Fitting a minibinder to an acidic surface on a Pedobacter immunity protein

How does a small helical protein grip a surface where acidic side chains lie beside tryptophans? Carboxylates need water or polar partners, while aromatic rings favor nonpolar company. That is the problem posed by our target, immunity protein 22 of a polymorphic toxin system from Pedobacter. Every structure and outcome here is computed, and none comes from a binding measurement.

The target sequence is: MAQQKIHVWAGTTDKTEEQFDKYFDQSKFIKDNSDLNQRSQFGKDLNLEKAYDEDWITVYHSRKRISIQSAIEELPIWDDQLEVAIYQAGVKKGLPLINAIISYADDELIIEKPLNSYNNLVYLGSFNNPS

The starting binder, 94 residues long, is: GLSPRDRAILEAARAVIREIYREAADGSGPIRRRFLRARSEERAKRRFLEVVAVPVKRVLRGVEDPEVRRALLRRLRPEAIEAGAELHRALAAQ

The predicted pose of the binder on its target:
């Protein structure tokens, strides 16, 4: 099966569920891709010229902080070594306890500003998901 | 090796895979629509594996031993991949 690149963000945010989810809302942009100002804030932060593919994003957010190991289990991955790599990246960034984690699978996406905050989260990197 | 309890959890996870397969193959909901767009068997395998991952992992949370849980996830992966391949072939035949 073909290898796929996934991007992962993690951290702790005080946002409500509604505020957290609003970051990803591209309902207006899906209807009319001609106005880049209608992109989700996620699309703007990633400098995307088209709507991101909602089939390939996973968004987990909760009120309580949990271990990053538990948060990684909310991601759509099956590979033990990939889970370890994400864990190690999170610990290296000082994130053993978090309340939010996001993954987005896109083989061609490059995160140009990896040190920026994304929805109050830290970018952990891109990872090869052998699937 | 598996305890009777962990064996039952494994069968529950297999049932989740079968349920999602059936919904994609025969249903009319959003899961099916995701697979009608898959242009290749390889794309379908990847998409199915990702669609079932979290539901399967949620069932496997019942397994108390993390090493057993990881072993079961590894065992289920090729089953999910084959189901995705079968789904693609079934939809192409329609």
């Amino acid at each position: 099966m073909a290898q796929q690149k996934i991007h992962v963000w993690a951290g702790t945010t005080d946002k409500t569920e509604e505020q957290f989810d609003k970051y990803f809302d591209q309902s207006k942009f899906i209807k009319d891709n001609s106005d880049l100002n209608q992109r989700s804030q996620f699309g703007k932060d990633l400098n995307l010229e088209k709507a991101y593919d909602e089939d390939w994003i996973t968004v987990y957010h909760s009120r309580k902080r949990i271990s990053i190991q538990s948060a990684i289990e909310e991601l759509p991955i099956w590979d033990d070594q990939l889970e370890v790599a994400i864990y190690q990246a999170g610990v290296k960034k000082g994130l053993p306890l978090i309340n939010a984690i996001i993954s987005y699978a896109d083989d061609e996406l490059i995160i140009e500003k990896p040190l920026n905050s994304y929805n109050n989260l830290v970018y952990l990197g891109s990872f090869n998901n052998p699937s | 090796g598996l305890s009777p309890r962990d064996r039952a959890i494994l069968e529950a996870a297999r049932a989740v895979i079968r349920e999602i397969y059936r919904e994609a193959a025969d249903g009319s909901g959003p899961i099916r629509r995701r697979f009608l767009r898959a242009r290749s068997e390889e794309r379908a395998k990847r998409r199915f594996l990702e669609v079932v991952a979290v539901p399967v992992k949620r069932v496997l949370r019942g397994v108390e031993d993390p090493e057993v849980r990881r072993a079961l996830l590894r065992r289920l992966r090729p089953e999910a991949i084959e189901a995705g391949a079968e789904l693609h072939r079934a939809l192409a035949a329609q």

The binder's second helix meets target D55, its third runs past target W56 and the stretch from E73 to W78, and its fourth faces target W78 and D80. We compare each variant with the parent sequence, meaning the best design so far.

We begin in the third helix with K57R. The lysine hydrogen bonds to the target backbone at E73, L75 and I77, rests against E73 and forms a salt bridge with E83. The modelled interface deteriorates. Arginine keeps only the links to I77 and E83, and binder R34 loses its hydrogen bond to target D55. The charge is unchanged, so lysine's compact ammonium group probably fits among the backbone carbonyls better than a flat guanidinium.

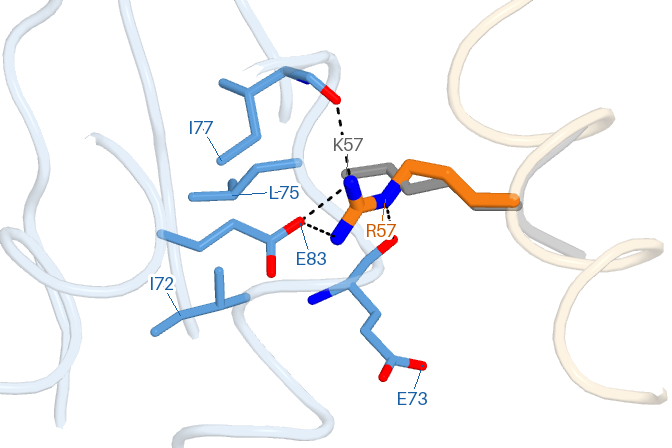
K57R is shown with the old side chain in gray, the new one in orange, and target I72, E73, L75, I77 and E83 in blue. Each close-up shows one of several predicted models, with close polar atoms joined by dashes; the text goes by what most predictions agree on, which may be fewer bonds.

E42M replaces a third-helix glutamate that only grazes target M1. Here too the modelled interface deteriorates. Methionine does settle against target A2, but that small nonpolar contact may not repay the loss of a charged group at the rim.

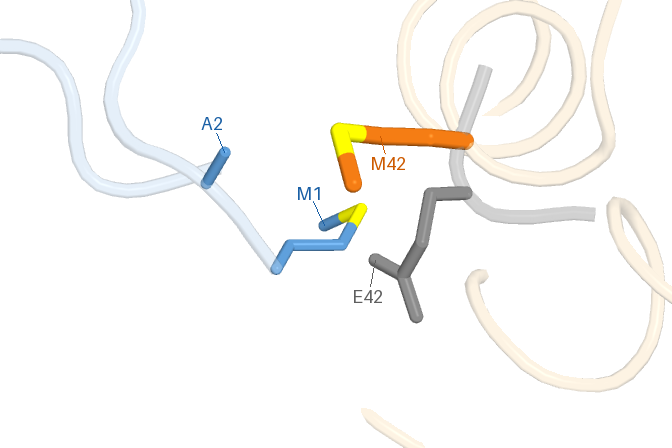
E42M appears beside target M1 and A2.

In the fourth helix, L73A shortens a leucine that lies against target W78. The result is a deterioration of the modelled interface. Alanine hardly reaches the ring, binder A80 also loses touch with it, and binder R61 gives up its salt bridge to target E74. Leucine seems to help seat this helix around the tryptophan.

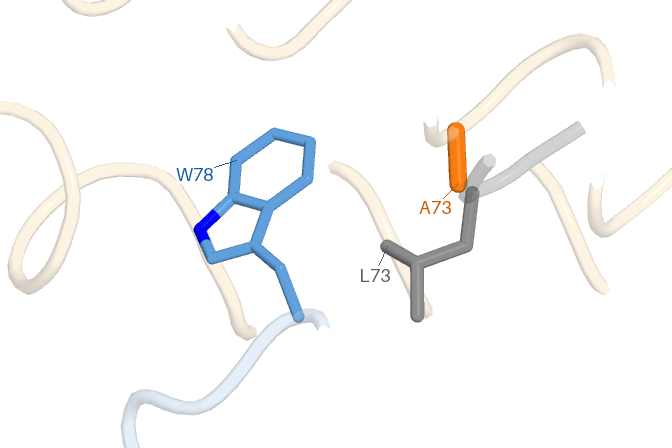
L73A is drawn with target W78.

R46Y changes a third-helix arginine in faint contact with target M1, Q3, Q4, W56 and S131. The modelled interface holds about level, and the parent sequence stays. Tyrosine presses against W56 and S131, while binder R34 loses its hydrogen bond and salt bridge to target D55, so gains and losses may cancel.

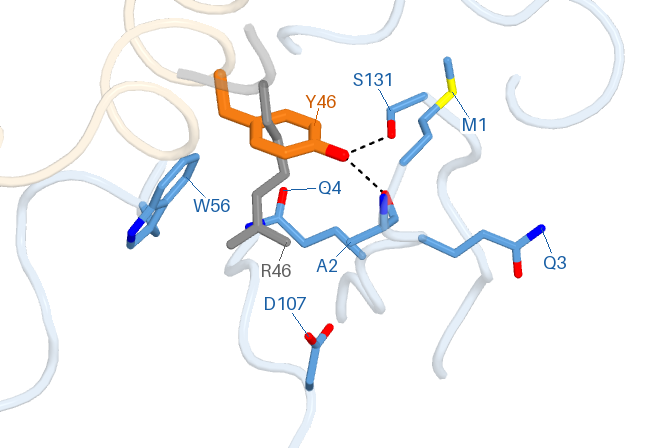
R46Y is shown among target residues including Q4, W56 and S131.

Now take A53V with V54I, in the third helix. The alanine sits against target P76 and W78, and the valine against target E74. With both enlarged, the modelled interface deteriorates. Those contacts persist and I54 reaches target E73, but binder K57 loses its hold on E73, and binder R37 its salt bridge to target D55. Crowding is plausible, though this variant cannot separate the two substitutions.

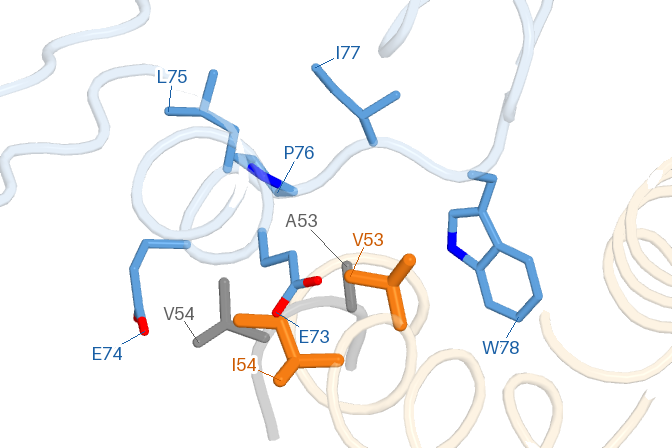
A53V and V54I appear along target E73 through W78.

Another pair combines E50Q in the third helix with L76V in the fourth. The glutamate lies against target W56 and P76, and the leucine against target W78. The modelled interface improves, and both substitutions enter the parent sequence. The packing partners remain, and Q50 adds a hydrogen bond to the backbone of target D55, although binder R61 and R74 lose salt bridges. A neutral amide that can donate hydrogen bonds may suit this acidic surface better than a carboxylate, but either substitution could be responsible.

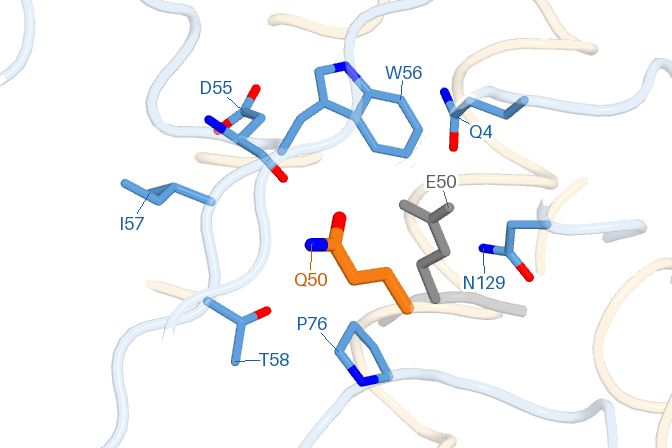
E50Q is drawn with target residues including D55, W56, T58 and P76.

A53W puts tryptophan in place of the alanine beside target P76 and W78. The modelled interface deteriorates sharply. No reliable arrangement of the complex emerges, so we have no new contacts to read, but an indole is presumably too large for the space.

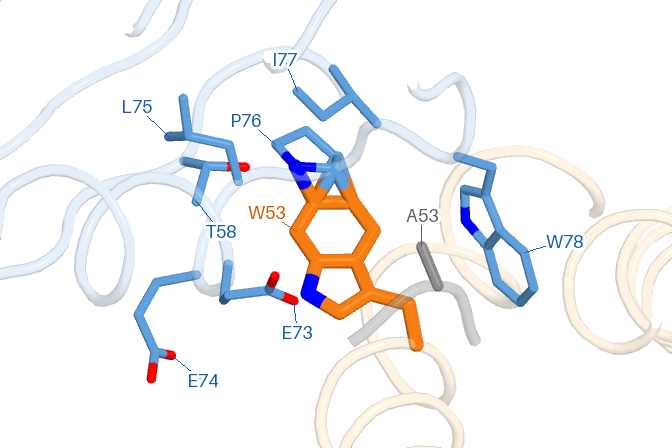
A53W is shown with target T58 and E73 through W78.

What about A53V alone, at that same contact with target P76 and W78? Again the modelled interface deteriorates, though less severely. Valine touches the same partners, so the contacts offer no explanation. Taken with tryptophan, it suggests that the helix approaches too closely for much more than a methyl group.

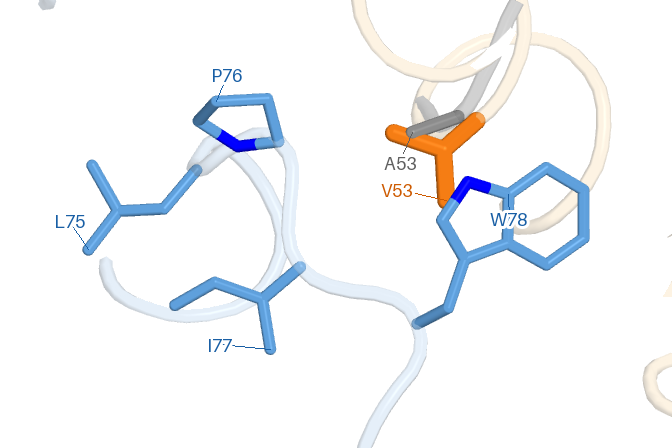
A53V appears with target L75, P76, I77 and W78.

Next door, V52S replaces a valine that leans on target W78. This time the modelled interface improves, and serine is carried forward. It scarcely meets the ring, but binder R46 gains a hydrogen bond to the backbone of target Q3, binder R47 packs against target W56, and binder R61 regains target E74. A smaller side chain may let the whole helix settle more favorably.

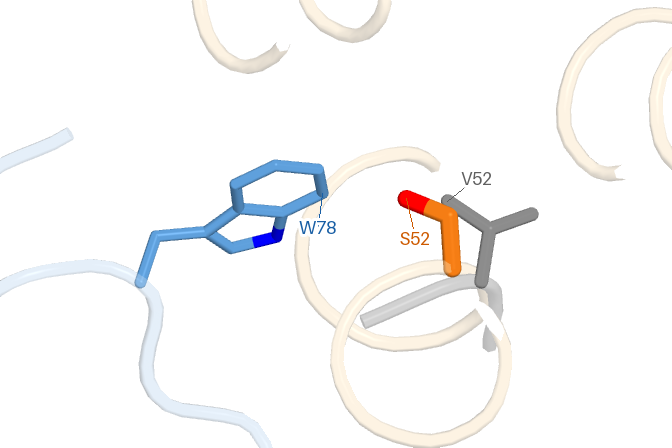
V52S is drawn beside target W78.

K57N returns us to the lysine that links the target backbone at E73, L75 and I77 with target E83. A large deterioration of the modelled interface follows. Asparagine retains only the hydrogen bond to I77, apparently lacking both the reach and the charge this site calls for.

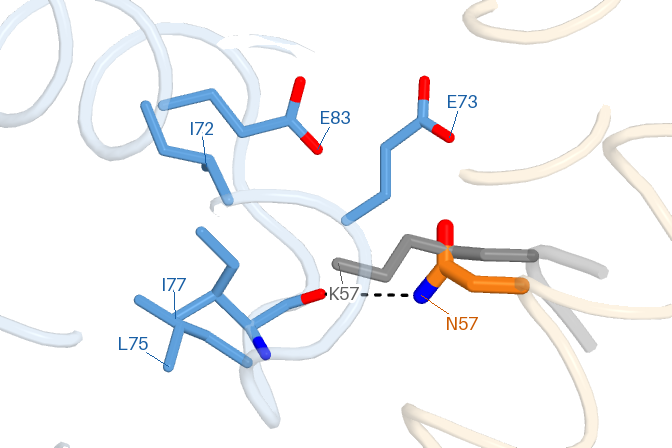
K57N is shown with target I72, E73, L75, I77 and E83.

V54M lengthens the side chain resting on target E74, and the modelled interface deteriorates. Methionine still meets E74, and binder R46 even gains contact with target Q4, so the contacts leave this result unexplained.

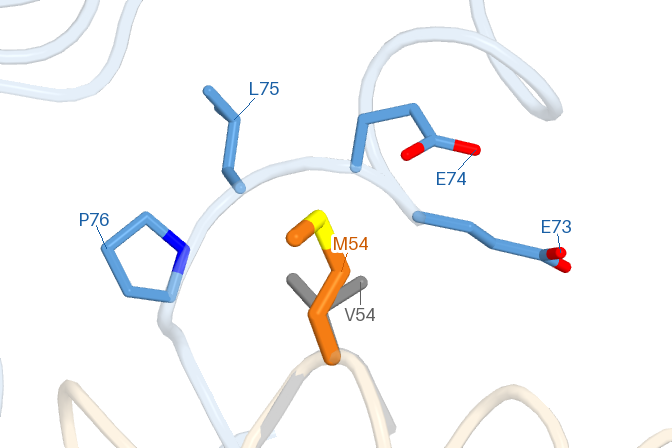
V54M appears with target E73 through P76.

In the fourth helix, R77V replaces an arginine lying along target W78. The modelled interface deteriorates markedly. Valine also touches the ring, so contact alone is not the explanation. Arginine's length and positive charge may matter beside an acidic loop, and valine is also a poorer helix former.

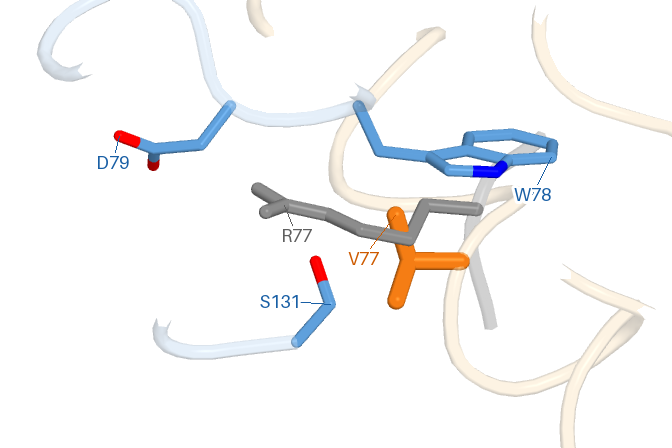
R77V is drawn with target W78, D79 and S131.

L73Y offers an aromatic ring where leucine meets target W78. The modelled interface deteriorates steeply. Tyrosine keeps that contact and even hydrogen bonds to the backbone of target I77. Since alanine also fares poorly, the position probably depends on leucine's size and shape, for which an added hydrogen bond does not compensate.

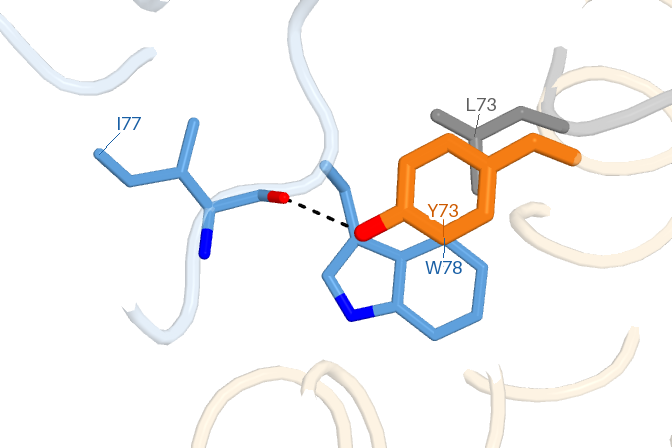
L73Y is shown beside target I77 and W78.

Farther along the fourth helix, I81N changes an isoleucine that just brushes target S131. We see an improvement in the modelled interface, and asparagine joins the parent sequence. Its contact is equally slight, and binder R47 stops packing against target D55, so the contacts do not account for the gain. Perhaps a polar side chain is better suited to this edge.

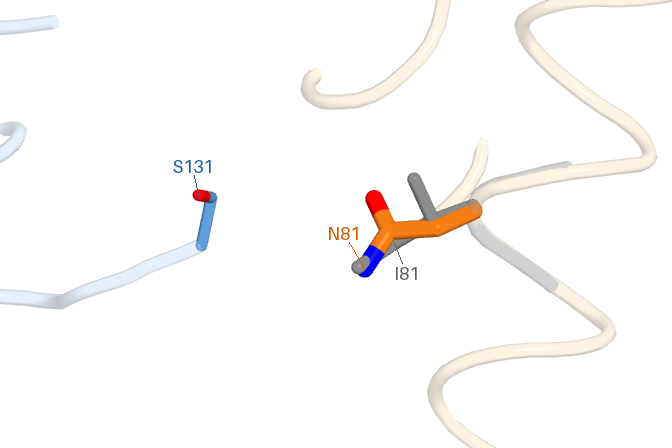
I81N appears near target S131.

E42W replaces the rim glutamate, which in the current parent sequence rests on target M1. The modelled interface deteriorates greatly. For all its size, tryptophan only skims target M1 and A2. As with methionine, the likely cost is trading a well-solvated charge for a hydrophobic group with little to bury against.

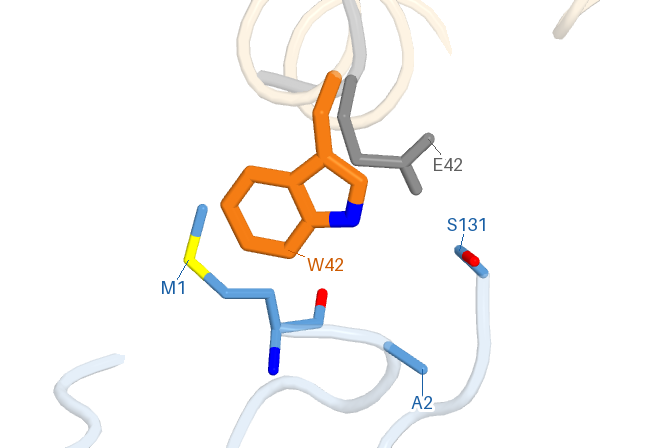
E42W is drawn with target M1, A2 and S131.

With S52Y, tyrosine replaces the serine at the fringe of target W78. The deterioration of the modelled interface is severe, and the binder can no longer be placed with confidence. Serine ranks above valine and far above tyrosine, which suggests that room is limited here.

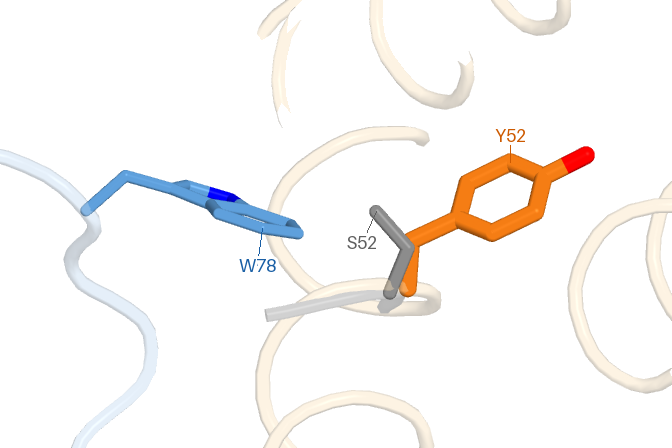
S52Y is shown next to target W78.

R46S comes together with K57W. The arginine now contacts target Q4 and S131 and hydrogen bonds to the backbone of N129, while the lysine holds target E73, L75, I77 and E83. The modelled interface deteriorates drastically, leaving no dependable binding geometry. Losing the lysine is a likely cause, given the other variants at that position, but R46S may contribute.

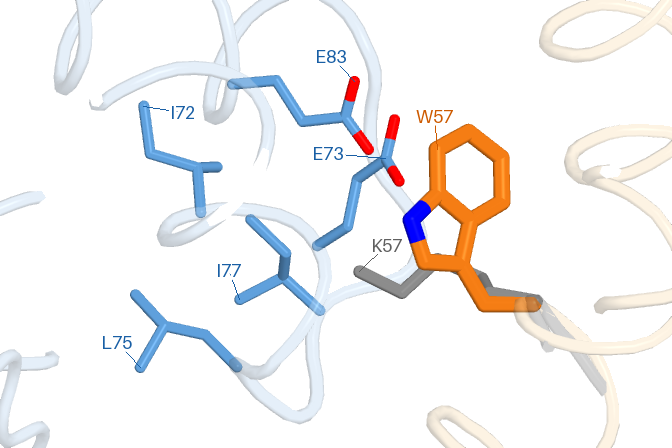
K57W appears with target I72, E73, L75, I77 and E83.

R43D reverses the charge of a third-helix arginine that now has no consistent partner on the target. The modelled interface improves, and the substitution is kept. Aspartate makes only glancing contact with target W56, but binder R46 now packs against that ring and binder Q50 hydrogen bonds to target T58, while binder R34 loses its salt bridge to target D55. The effect looks indirect: a negative charge one turn from binder R46 and R47 may help orient them.

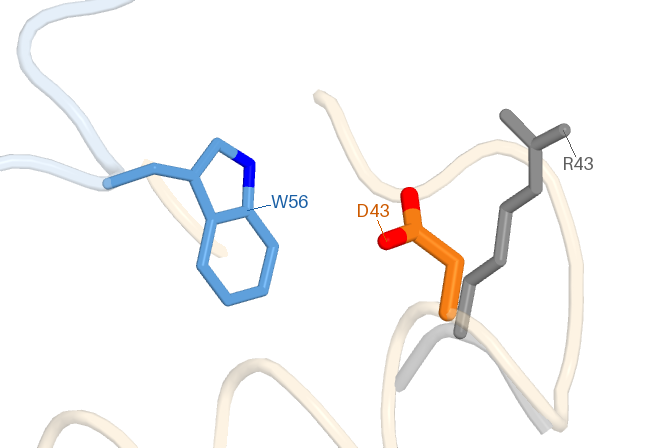
R43D is drawn near target W56.

This variant is the best of the series. It carries R43D, E50Q, V52S, L76V and I81N, and its modelled interface is confidently predicted and greatly improved over the start.

Its sequence is: GLSPRDRAILEAARAVIREIYREAADGSGPIRRRFLRARSEEDAKRRFLQVSAVPVKRVLRGVEDPEVRRALLRRVRPEANEAGAELHRALAAQ

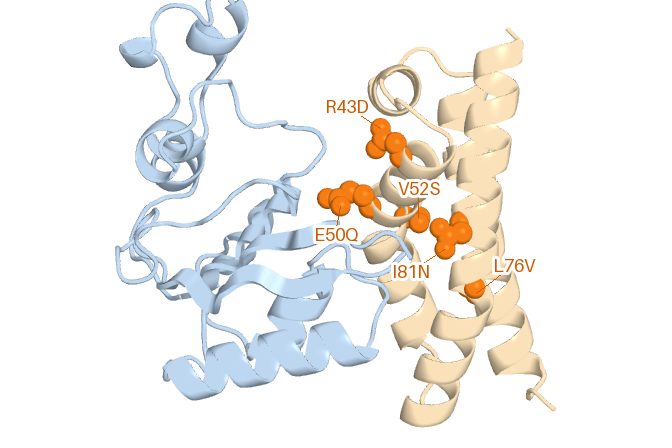
The whole final complex shows the target in pale blue and the binder in pale orange, with side chains that differ from the start as orange spheres.

So what does this target want? The predictions favor a close fit around target W78, supplied by binder L49, A53, V56, L73, V76, R77 and A80, with a hydrogen bond from the backbone of L49. They prefer alanine at 53, leucine at 73, arginine at 77 and a small serine nearby at 52. They also favor lysine at 57, which engages both the target backbone and target E83.

Around that center, the best model answers acidic groups with arginines: binder R37 and R47 pair with target D55, and binder R46, R58, R61, R74 and R77 with target D107, E74, E73, D80 and D79, respectively. Binder Q50 offers a neutral amide to target T58, and binder V54 rests on target E74. At the binder's margins, the predictions favor the polar E42, D43 and N81. They argue against bulk at 52, 53 and 73, hydrophobic residues at 42, and giving up K57 or R77, even when a replacement keeps an old contact or adds a new one.